# Shaping a minibinder against a bacterial putative thioesterase

Our starting design is a 93-residue minibinder that rests its second and third helices against a putative thioesterase from bacteria.

The target: MITRTSFPVRYSEIDKMGIVHHSNYPKWFEIGRRDYMNKAGIPNLSVYSQGFYLPLCELECKFKSPAKYGDEIVVITALTFVSCVRVRFEYKLLNNRTEKLIAVGNTVHAWTDKNIKPLNIEKAAPRIYTSFKALVETGGINEDKDTMYIHKQ

The starting design: HKSLEEIKDEAIEELTKEAIEKFKELEKELEDEEDEEEFEKELRFYFVLEIAKLTKDFLEEELDEDDEEDFMYLFDPLSIHFILLFNSLLKER

The two are predicted to dock like this:
Amino acid sequence: MITRTSFPVRYSEIDKMGIVHHSNYPKWFEIGRRDYMNKAGIPNLSVYSQGFYLPLCELECKFKSPAKYGDEIVVITALTFVSCVRVRFEYKLLNNRTEKLIAVGNTVHAWTDKNIKPLNIEKAAPRIYTSFKALVETGGINEDKDTMYIHKQ
Amino acid sequence: HKSLEEIKDEAIEELTKEAIEKFKELEKELEDEEDEEEFEKELRFYFVLEIAKLTKDFLEEELDEDDEEDFMYLFDPLSIHFILLFNSLLKER
Repeated sequence: MITRTSFPVRYSEIDKMGIVHHSNYPKWFEIGRRDYMNKAGIPNLSVYSQGFYLPLCELECKFKSPAKYGDEIVVITALTFVSCVRVRFEYKLLNNRTEKLIAVGNTVHAWTDKNIKPLNIEKAAPRIYTSFKALVETGGINEDKDTMYIHKQ
Repeated sequence: HKSLEEIKDEAIEELTKEAIEKFKELEKELEDEEDEEEFEKELRFYFVLEIAKLTKDFLEEELDEDDEEDFMYLFDPLSIHFILLFNSLLKER
């Protein structure tokens, strides 16, 4: 399953020259992930209300080109890996009009209970596990293997 | 009362010092790991779990018990903030 989520660049996201700070790109990933989970029928609230969290463990973002005020952003989001202890999302940020690649990235999350204690979700909630596994986009959405772990604030 | 953005800003303000302390404690606890890649993986994993616990506790004190939607809305952005803090602290080593 792959989702597309679009929104305009916000005034608060730009510097005096109208250029978006790279620190906003992970926040745009989160917007895409939230929309993905809603559209997939697995909203965060549903998972949480069943007693489980998915705290963020890893974040990768590779910067390709700038975004500016006036741009409309598209986040392409897919769930690309599910195990009994982890899930991974992949992201692309595009300019909606020009289709120019702004950034690529991924996030990794750990299965925990409400006390942030790591657990095996296949044992604890096999139906949640099966629902997530069914959504996995085999092969991912990003072909670039040279992902950098560098994000400057 | 307080907006969700105000609660987020307060969580950052109040938890940053504690997050830095947890980083240093974990750094010391893991100092015997000889493989640098394994050291960084373990440091990151335990750090994110510790800060997730602190974030959870902070939000539970600030939000009404019935506001699960607001809790989840704030939890993800705060997790992003603190993993970026982790990356910054790791570079300073």

Every structure and outcome here is computed, and none has been checked by experiment.

On the binder's second helix, Phe45 and Val48 meet target Cys57, while Leu49, Ala52 and Lys56 follow the target loop from Lys114 to Pro118. On its third helix, Glu68, Phe71 and Met72 gather around target Tyr48, Asp76 faces target Glu30, and Ile83 lies along target Leu56 to Leu59.

## Step 1: Val48 to Ser, Met72 to Ile

With these changes, predicted affinity increases over the start, and both enter the current lead. Ser48 still touches target Cys57. Branched Ile72 keeps methionine's contacts with target Asn44 and Tyr48 and adds Leu45, plausibly a snugger hydrophobic fit. Either change could be responsible.

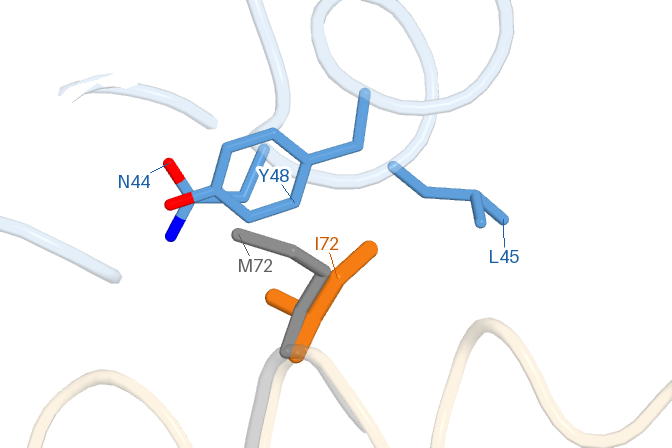
Met72 to Ile, with the old side chain gray, the new one orange, and target Asn44, Leu45 and Tyr48 blue. Throughout, dashed lines are the polar contacts of just the one model drawn; the description keeps to bonds found in a majority of the models.

## Step 2: Phe71 to Gly, Asp76 to Glu

Here predicted affinity decreases relative to the current lead. Glu76 gains a salt bridge to target Arg33, but Gly71 gives up the ring that met target Tyr53. Losing that ring, and putting flexible glycine in a helix, may outweigh the bridge.

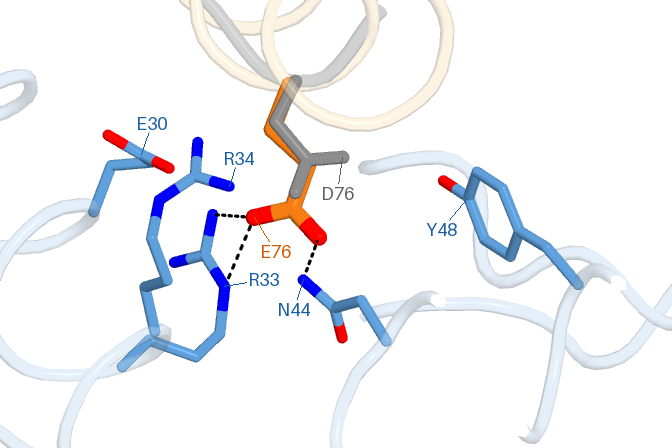
Asp76 to Glu, beside target Glu30, Arg33 and Asn44.

## Step 3: Glu14 to Lys, Lys56 to Ile

This pair decreases predicted affinity. Binder position 14 makes no lasting target contact either way, so suspicion falls on Ile56. It keeps target Tyr53 and Ile116 but loses Lys114 and Asn115, perhaps for lack of lysine's reach.

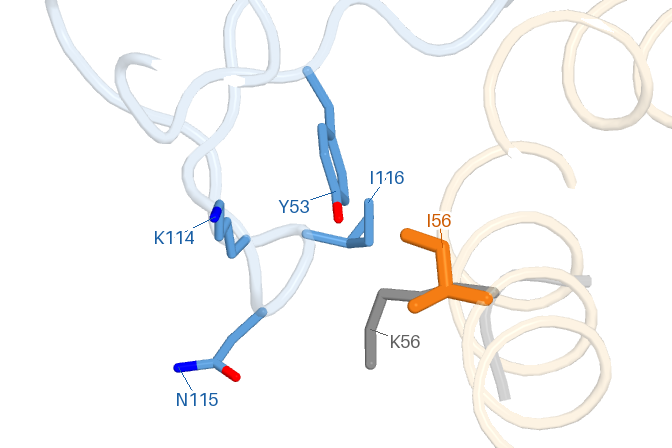
Lys56 to Ile, with target Tyr53, Lys114, Asn115 and Ile116.

## Step 4: Ser48 to Val, Ile80 to Val

The two valines bring a decrease in predicted affinity. Val48 meets target Cys57 as serine does, and Val80 keeps target Pro26 and Glu30 while adding Lys27. Nearby, binder Phe45 leaves target Cys57, but the contacts offer no clear explanation.

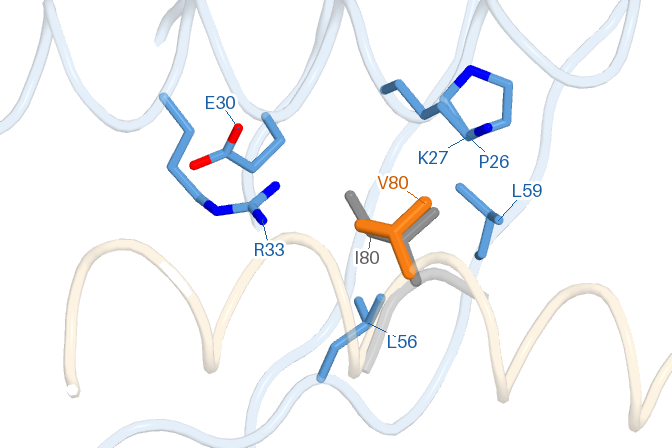
Ile80 to Val, near target Pro26, Lys27 and Glu30.

## Step 5: Ser48 to Tyr, Ile72 to Trp

Predicted affinity decreases sharply. The new tyrosine still meets target Cys57, but neighbouring binder Arg44 loses that strand. Trp72 keeps target Tyr48 and drops Asn44 and Leu45. The rings may be too bulky for these positions.

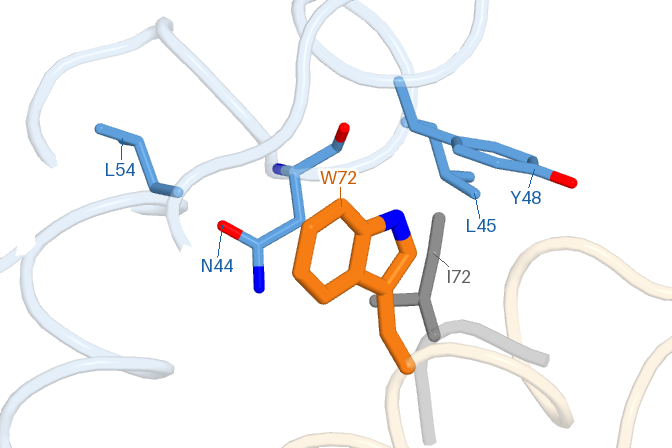
Ile72 to Trp, facing target Asn44, Leu45 and Tyr48.

## Step 6: Lys56 to Ser, Ile72 to Tyr

We see predicted affinity decrease. Short Ser56 only grazes target Tyr53 and loses the loop from Lys114 to Ile116, while Tyr72 gives up target Asn44. This again suggests that length matters at binder position 56.

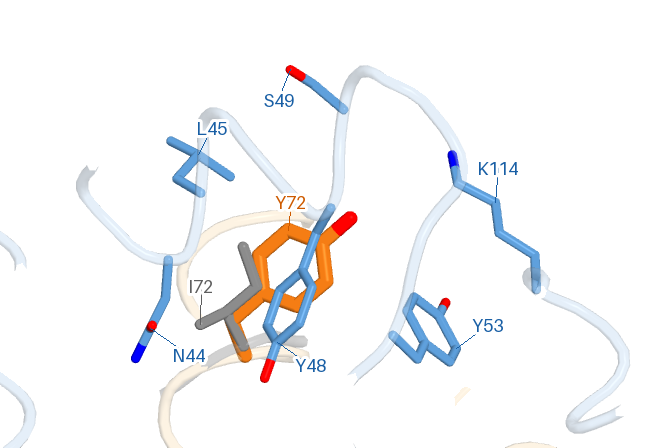
Ile72 to Tyr, among target Asn44, Leu45 and Tyr48.

## Step 7: Phe45 to Glu, Ile72 to Trp

Together, these decrease predicted affinity. Glu45 trades phenylalanine's packing against target Cys57 and Arg86 for a salt bridge to that arginine. Trp72 gains target Tyr53 but loses Asn44 and Leu45. The charge pair apparently cannot repay the lost packing.

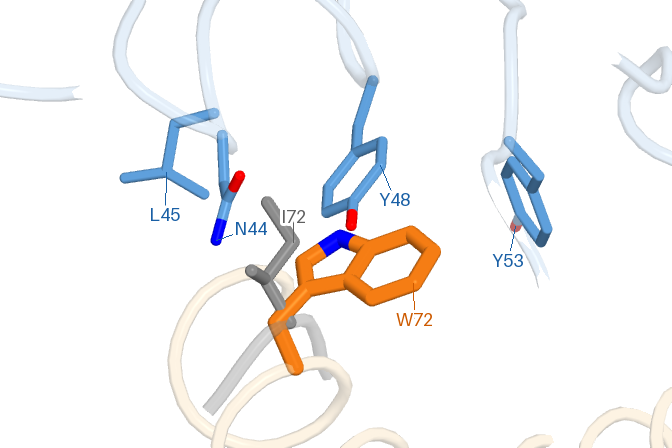
Ile72 to Trp, with target Asn44, Leu45, Tyr48 and Tyr53.

## Step 8: Leu49 to Gly, Ile83 to Leu

The result is a large decrease in predicted affinity. Leu83 spreads further along the target strand, but Gly49 abandons target Ile116 and Pro118, and binder Phe45 also loses its partners. Removing leucine probably undermines the second helix's hydrophobic footing.

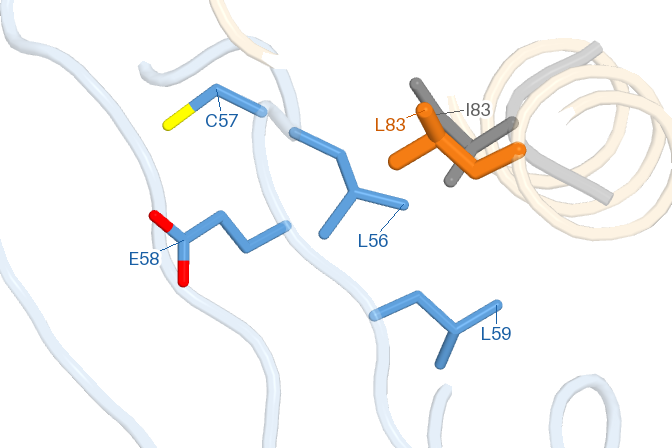
Ile83 to Leu, along target Leu56, Cys57, Glu58 and Leu59.

## Step 9: Ala52 to Lys, Glu69 to His

Predicted affinity decreases steeply. In the current lead, Ala52 touches target Ile116 and Glu69 touches target Leu45. The variant cannot be placed reliably, so its contacts are unknown. Lysine crowding alanine's small space is only a guess.

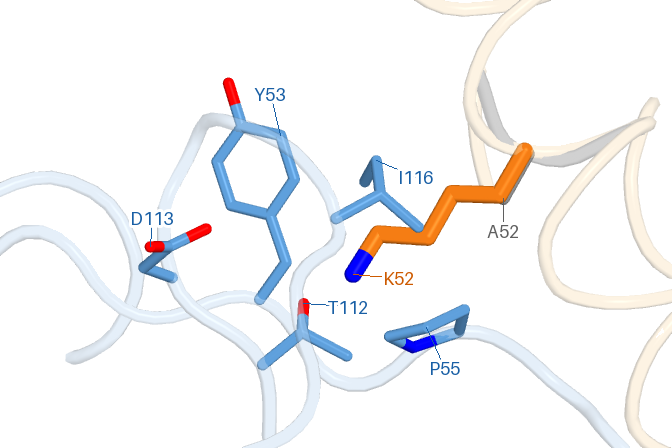
Ala52 to Lys, overlaid on the earlier design's pose near target Pro55, Thr112 and Ile116.

## Step 10: Ile72 to Met, Phe75 to Trp

Predicted affinity holds about steady, and the current lead stays. Met72 retains only target Tyr48, while Trp75 settles against target Pro55, which phenylalanine merely brushes. A loss and a gain may be cancelling.

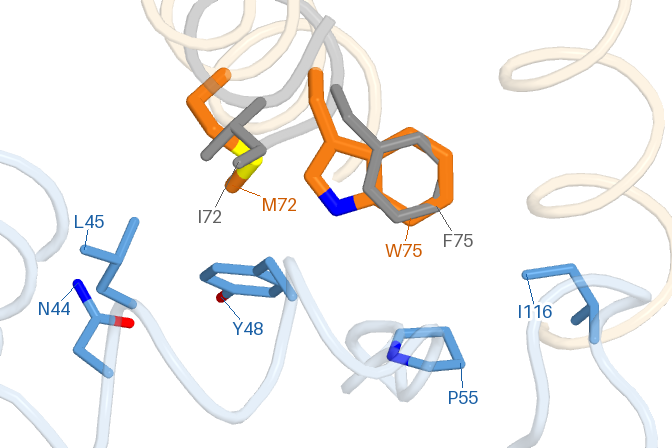
Ile72 to Met and Phe75 to Trp, with target Leu45, Tyr48 and Pro55.

## Step 11: Leu49 to Val, Pro77 to Lys

These leave predicted affinity essentially unchanged, and neither is kept. Shorter Val49 only skims target Ile116 and Pro118. Lys77 turns proline's contact with target Glu30 into a salt bridge, but also approaches positively charged target Arg34, which may offset the benefit.

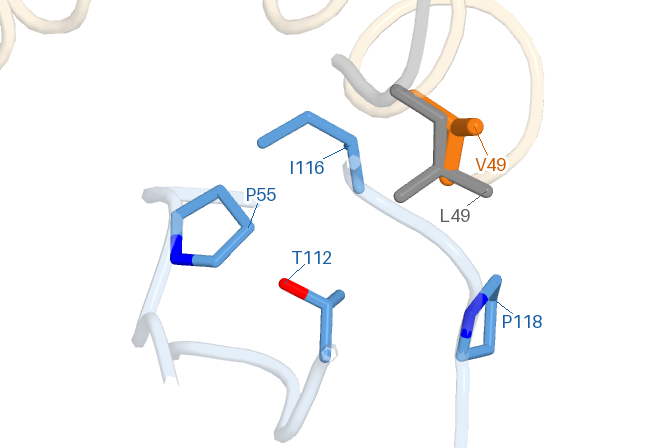
Leu49 to Val, beside target Ile116 and Pro118.

## Step 12: Ser48 to Val, Lys56 to Ile

This combination greatly decreases predicted affinity. Ile56 again loses target Lys114 and Asn115, while Val48 stays against target Cys57. The drop exceeds that in step 3, hinting that serine is preferable at binder position 48, although that step also changed Glu14.

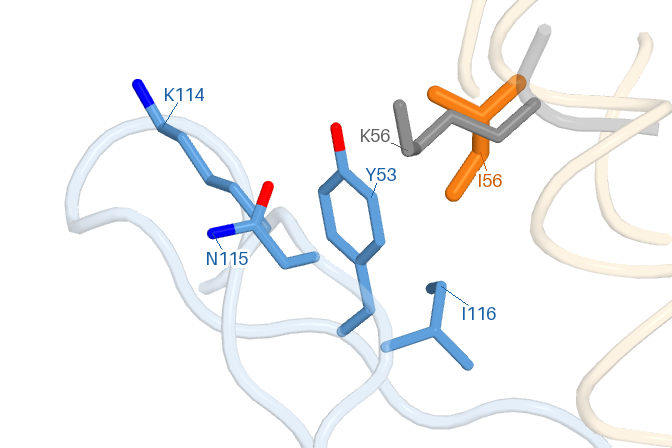
Lys56 to Ile, against target Tyr53 and Lys114 to Ile116.

## Step 13: Phe45 to Ile, Phe75 to Arg

A large decrease in predicted affinity follows. Ile45 loses target Cys57 and scarcely reaches Arg86. Arg75, like the phenylalanine before it, makes only glancing contacts, and its charge finds no partner. A flat ring may suit binder position 45 better than a branched chain.

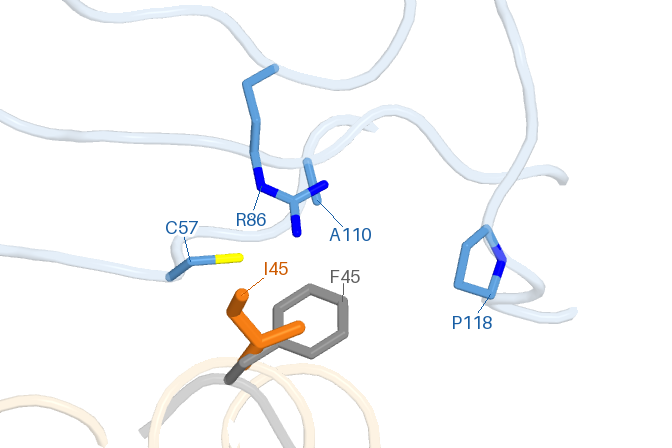
Phe45 to Ile, near target Cys57 and Arg86.

## Step 14: Glu68 to Arg, Asp76 to Asn

Predicted affinity is about the same, so we keep the current lead. Arg68 sits more firmly against target Leu45 and Ser49. Asn76 replaces a like-charge encounter with target Glu30 by a hydrogen bond, but loses the bond to target Asn44, possibly an even trade.

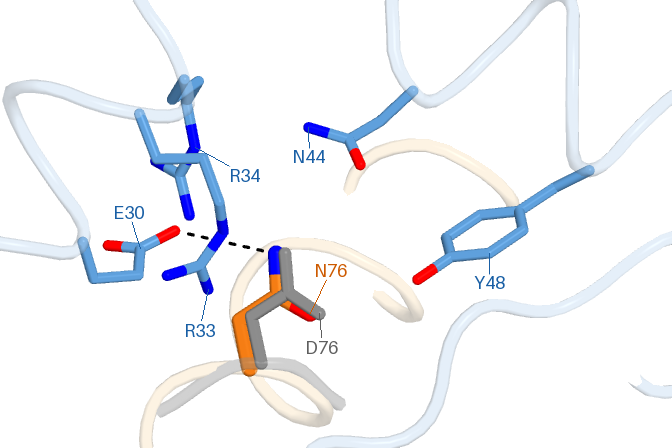
Asp76 to Asn, with target Glu30, Arg33 and Asn44.

## Step 15: Phe45 to Gln, His81 to Gly

With this pair, predicted affinity decreases. Gln45 loses target Cys57 and only brushes Arg86, again suggesting that the ring is useful. Binder position 81 has no lasting target contact before or after, though glycine could loosen its helix.

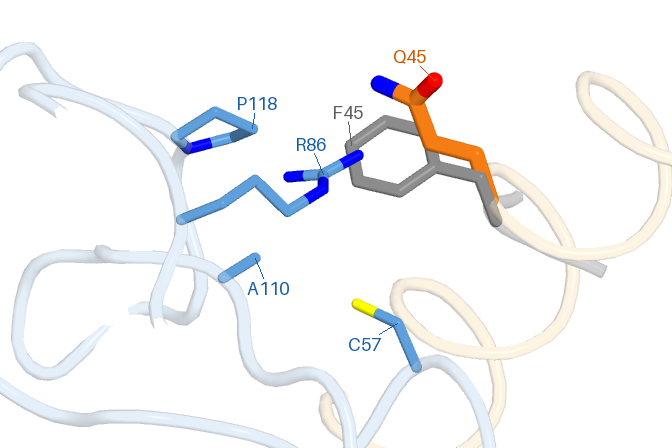
Phe45 to Gln, facing target Cys57 and Arg86.

## Step 16: Ala52 to Trp, Ile72 to Glu

Predicted affinity decreases heavily. Yet Trp52 reaches beyond alanine's partner, target Ile116, to touch Pro55, Cys57, Ala110 and Thr112 and hydrogen-bond to the Leu56 backbone. Glu72 adds a salt bridge to target Arg34. Meanwhile binder Phe45, Leu49 and Lys56 all lose contacts, so tryptophan may be wedging their helix away.

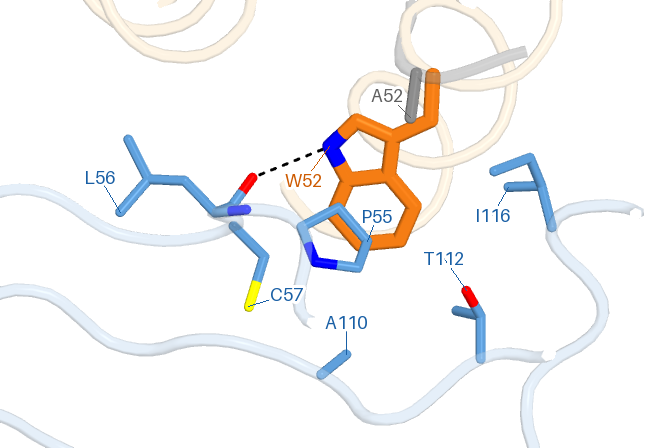
Ala52 to Trp, among target Pro55, Leu56, Cys57 and Ile116.

## Step 17: Glu68 to Leu, Asn87 to Lys

Predicted affinity increases, and both changes join the current lead. Leu68 nestles against target Leu45, Tyr48 and Ser49, a largely hydrophobic patch that glutamate only skims. Lys87 lies against target Leu59 and hydrogen-bonds to its backbone, where asparagine hardly reaches. Both the hydrophobic match and the longer reach could contribute.

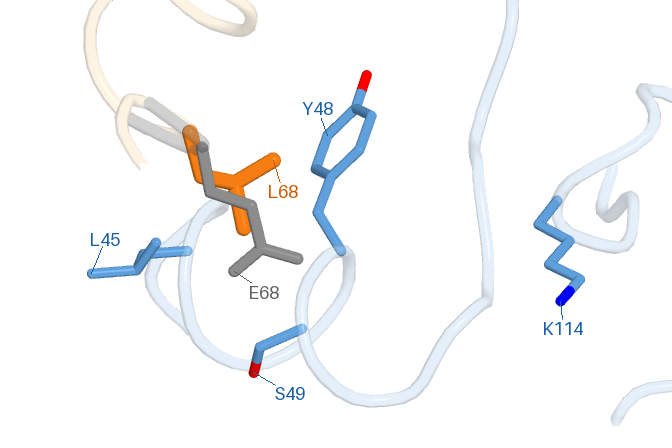
Glu68 to Leu, beside target Leu45, Tyr48 and Ser49.

## Step 18: Ile51 to Met, Pro77 to Leu

These changes increase predicted affinity, and we carry both forward. Binder position 51 still has no steady target contact, and Leu77 gains only a light touch on target Lys27. Nearby, binder Tyr73 now meets target Arg34, and binder Phe75 meets target Pro55 and Ile116. Replacing proline may let the third helix sit better, though methionine's part cannot be separated.

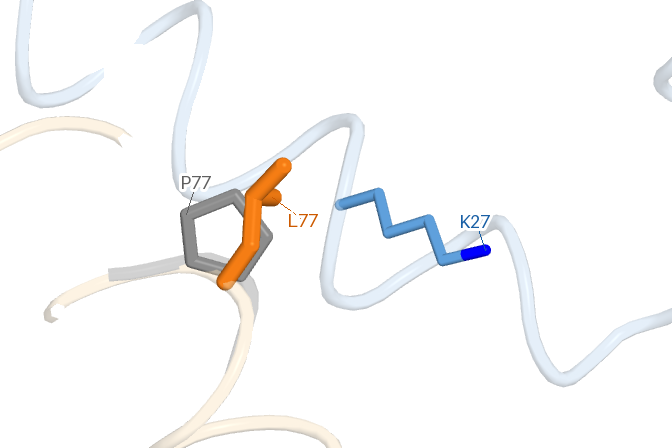
Pro77 to Leu, near target Lys27.

## The resulting design

The design from step 18 is the best overall, with predicted affinity far above the start and a confidently modelled interface. It carries Val48 to Ser, Ile51 to Met, Glu68 to Leu, Met72 to Ile, Pro77 to Leu and Asn87 to Lys.

Its sequence: HKSLEEIKDEAIEELTKEAIEKFKELEKELEDEEDEEEFEKELRFYFSLEMAKLTKDFLEEELDEDDLEDFIYLFDLLSIHFILLFKSLLKER

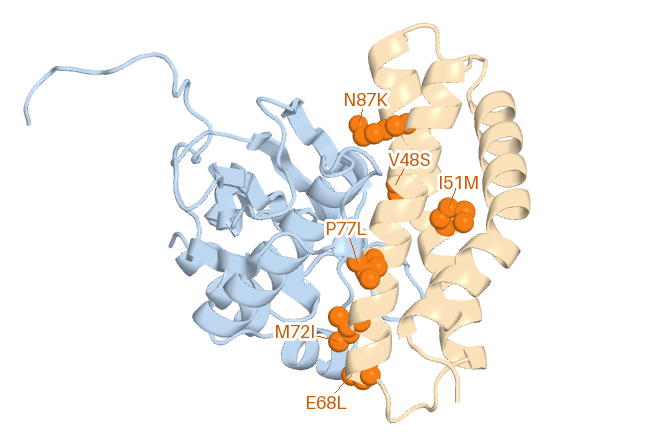
The final complex, with the target pale blue, the binder pale orange, and side chains that differ from the start as orange spheres.

## What this target wants from a binder

Because the changes come in pairs, preferences at single positions are inferences. On the binder's second helix, the predictions favor aromatic Phe45 against target Cys57 and Arg86, small residues at 48 and 52, an aliphatic side chain at 49 against target Ile116 and Pro118, and long Lys56 reaching target Lys114.

On the third helix, they favor aliphatic Leu68 and Ile72 around target Leu45 and Tyr48, with aromatic rings at 71 and 75. Binder position 76 appears to accept aspartate or asparagine. Leucine at 77 and a lysine at 87 that reaches the target Leu59 backbone both accompany predicted gains.

The predictions disfavor glycine in these helices, bulky side chains at binder positions 48 and 52, and aromatic rings at 72. They also give little reward for new salt bridges or extra contacts that come at the expense of existing hydrophobic packing.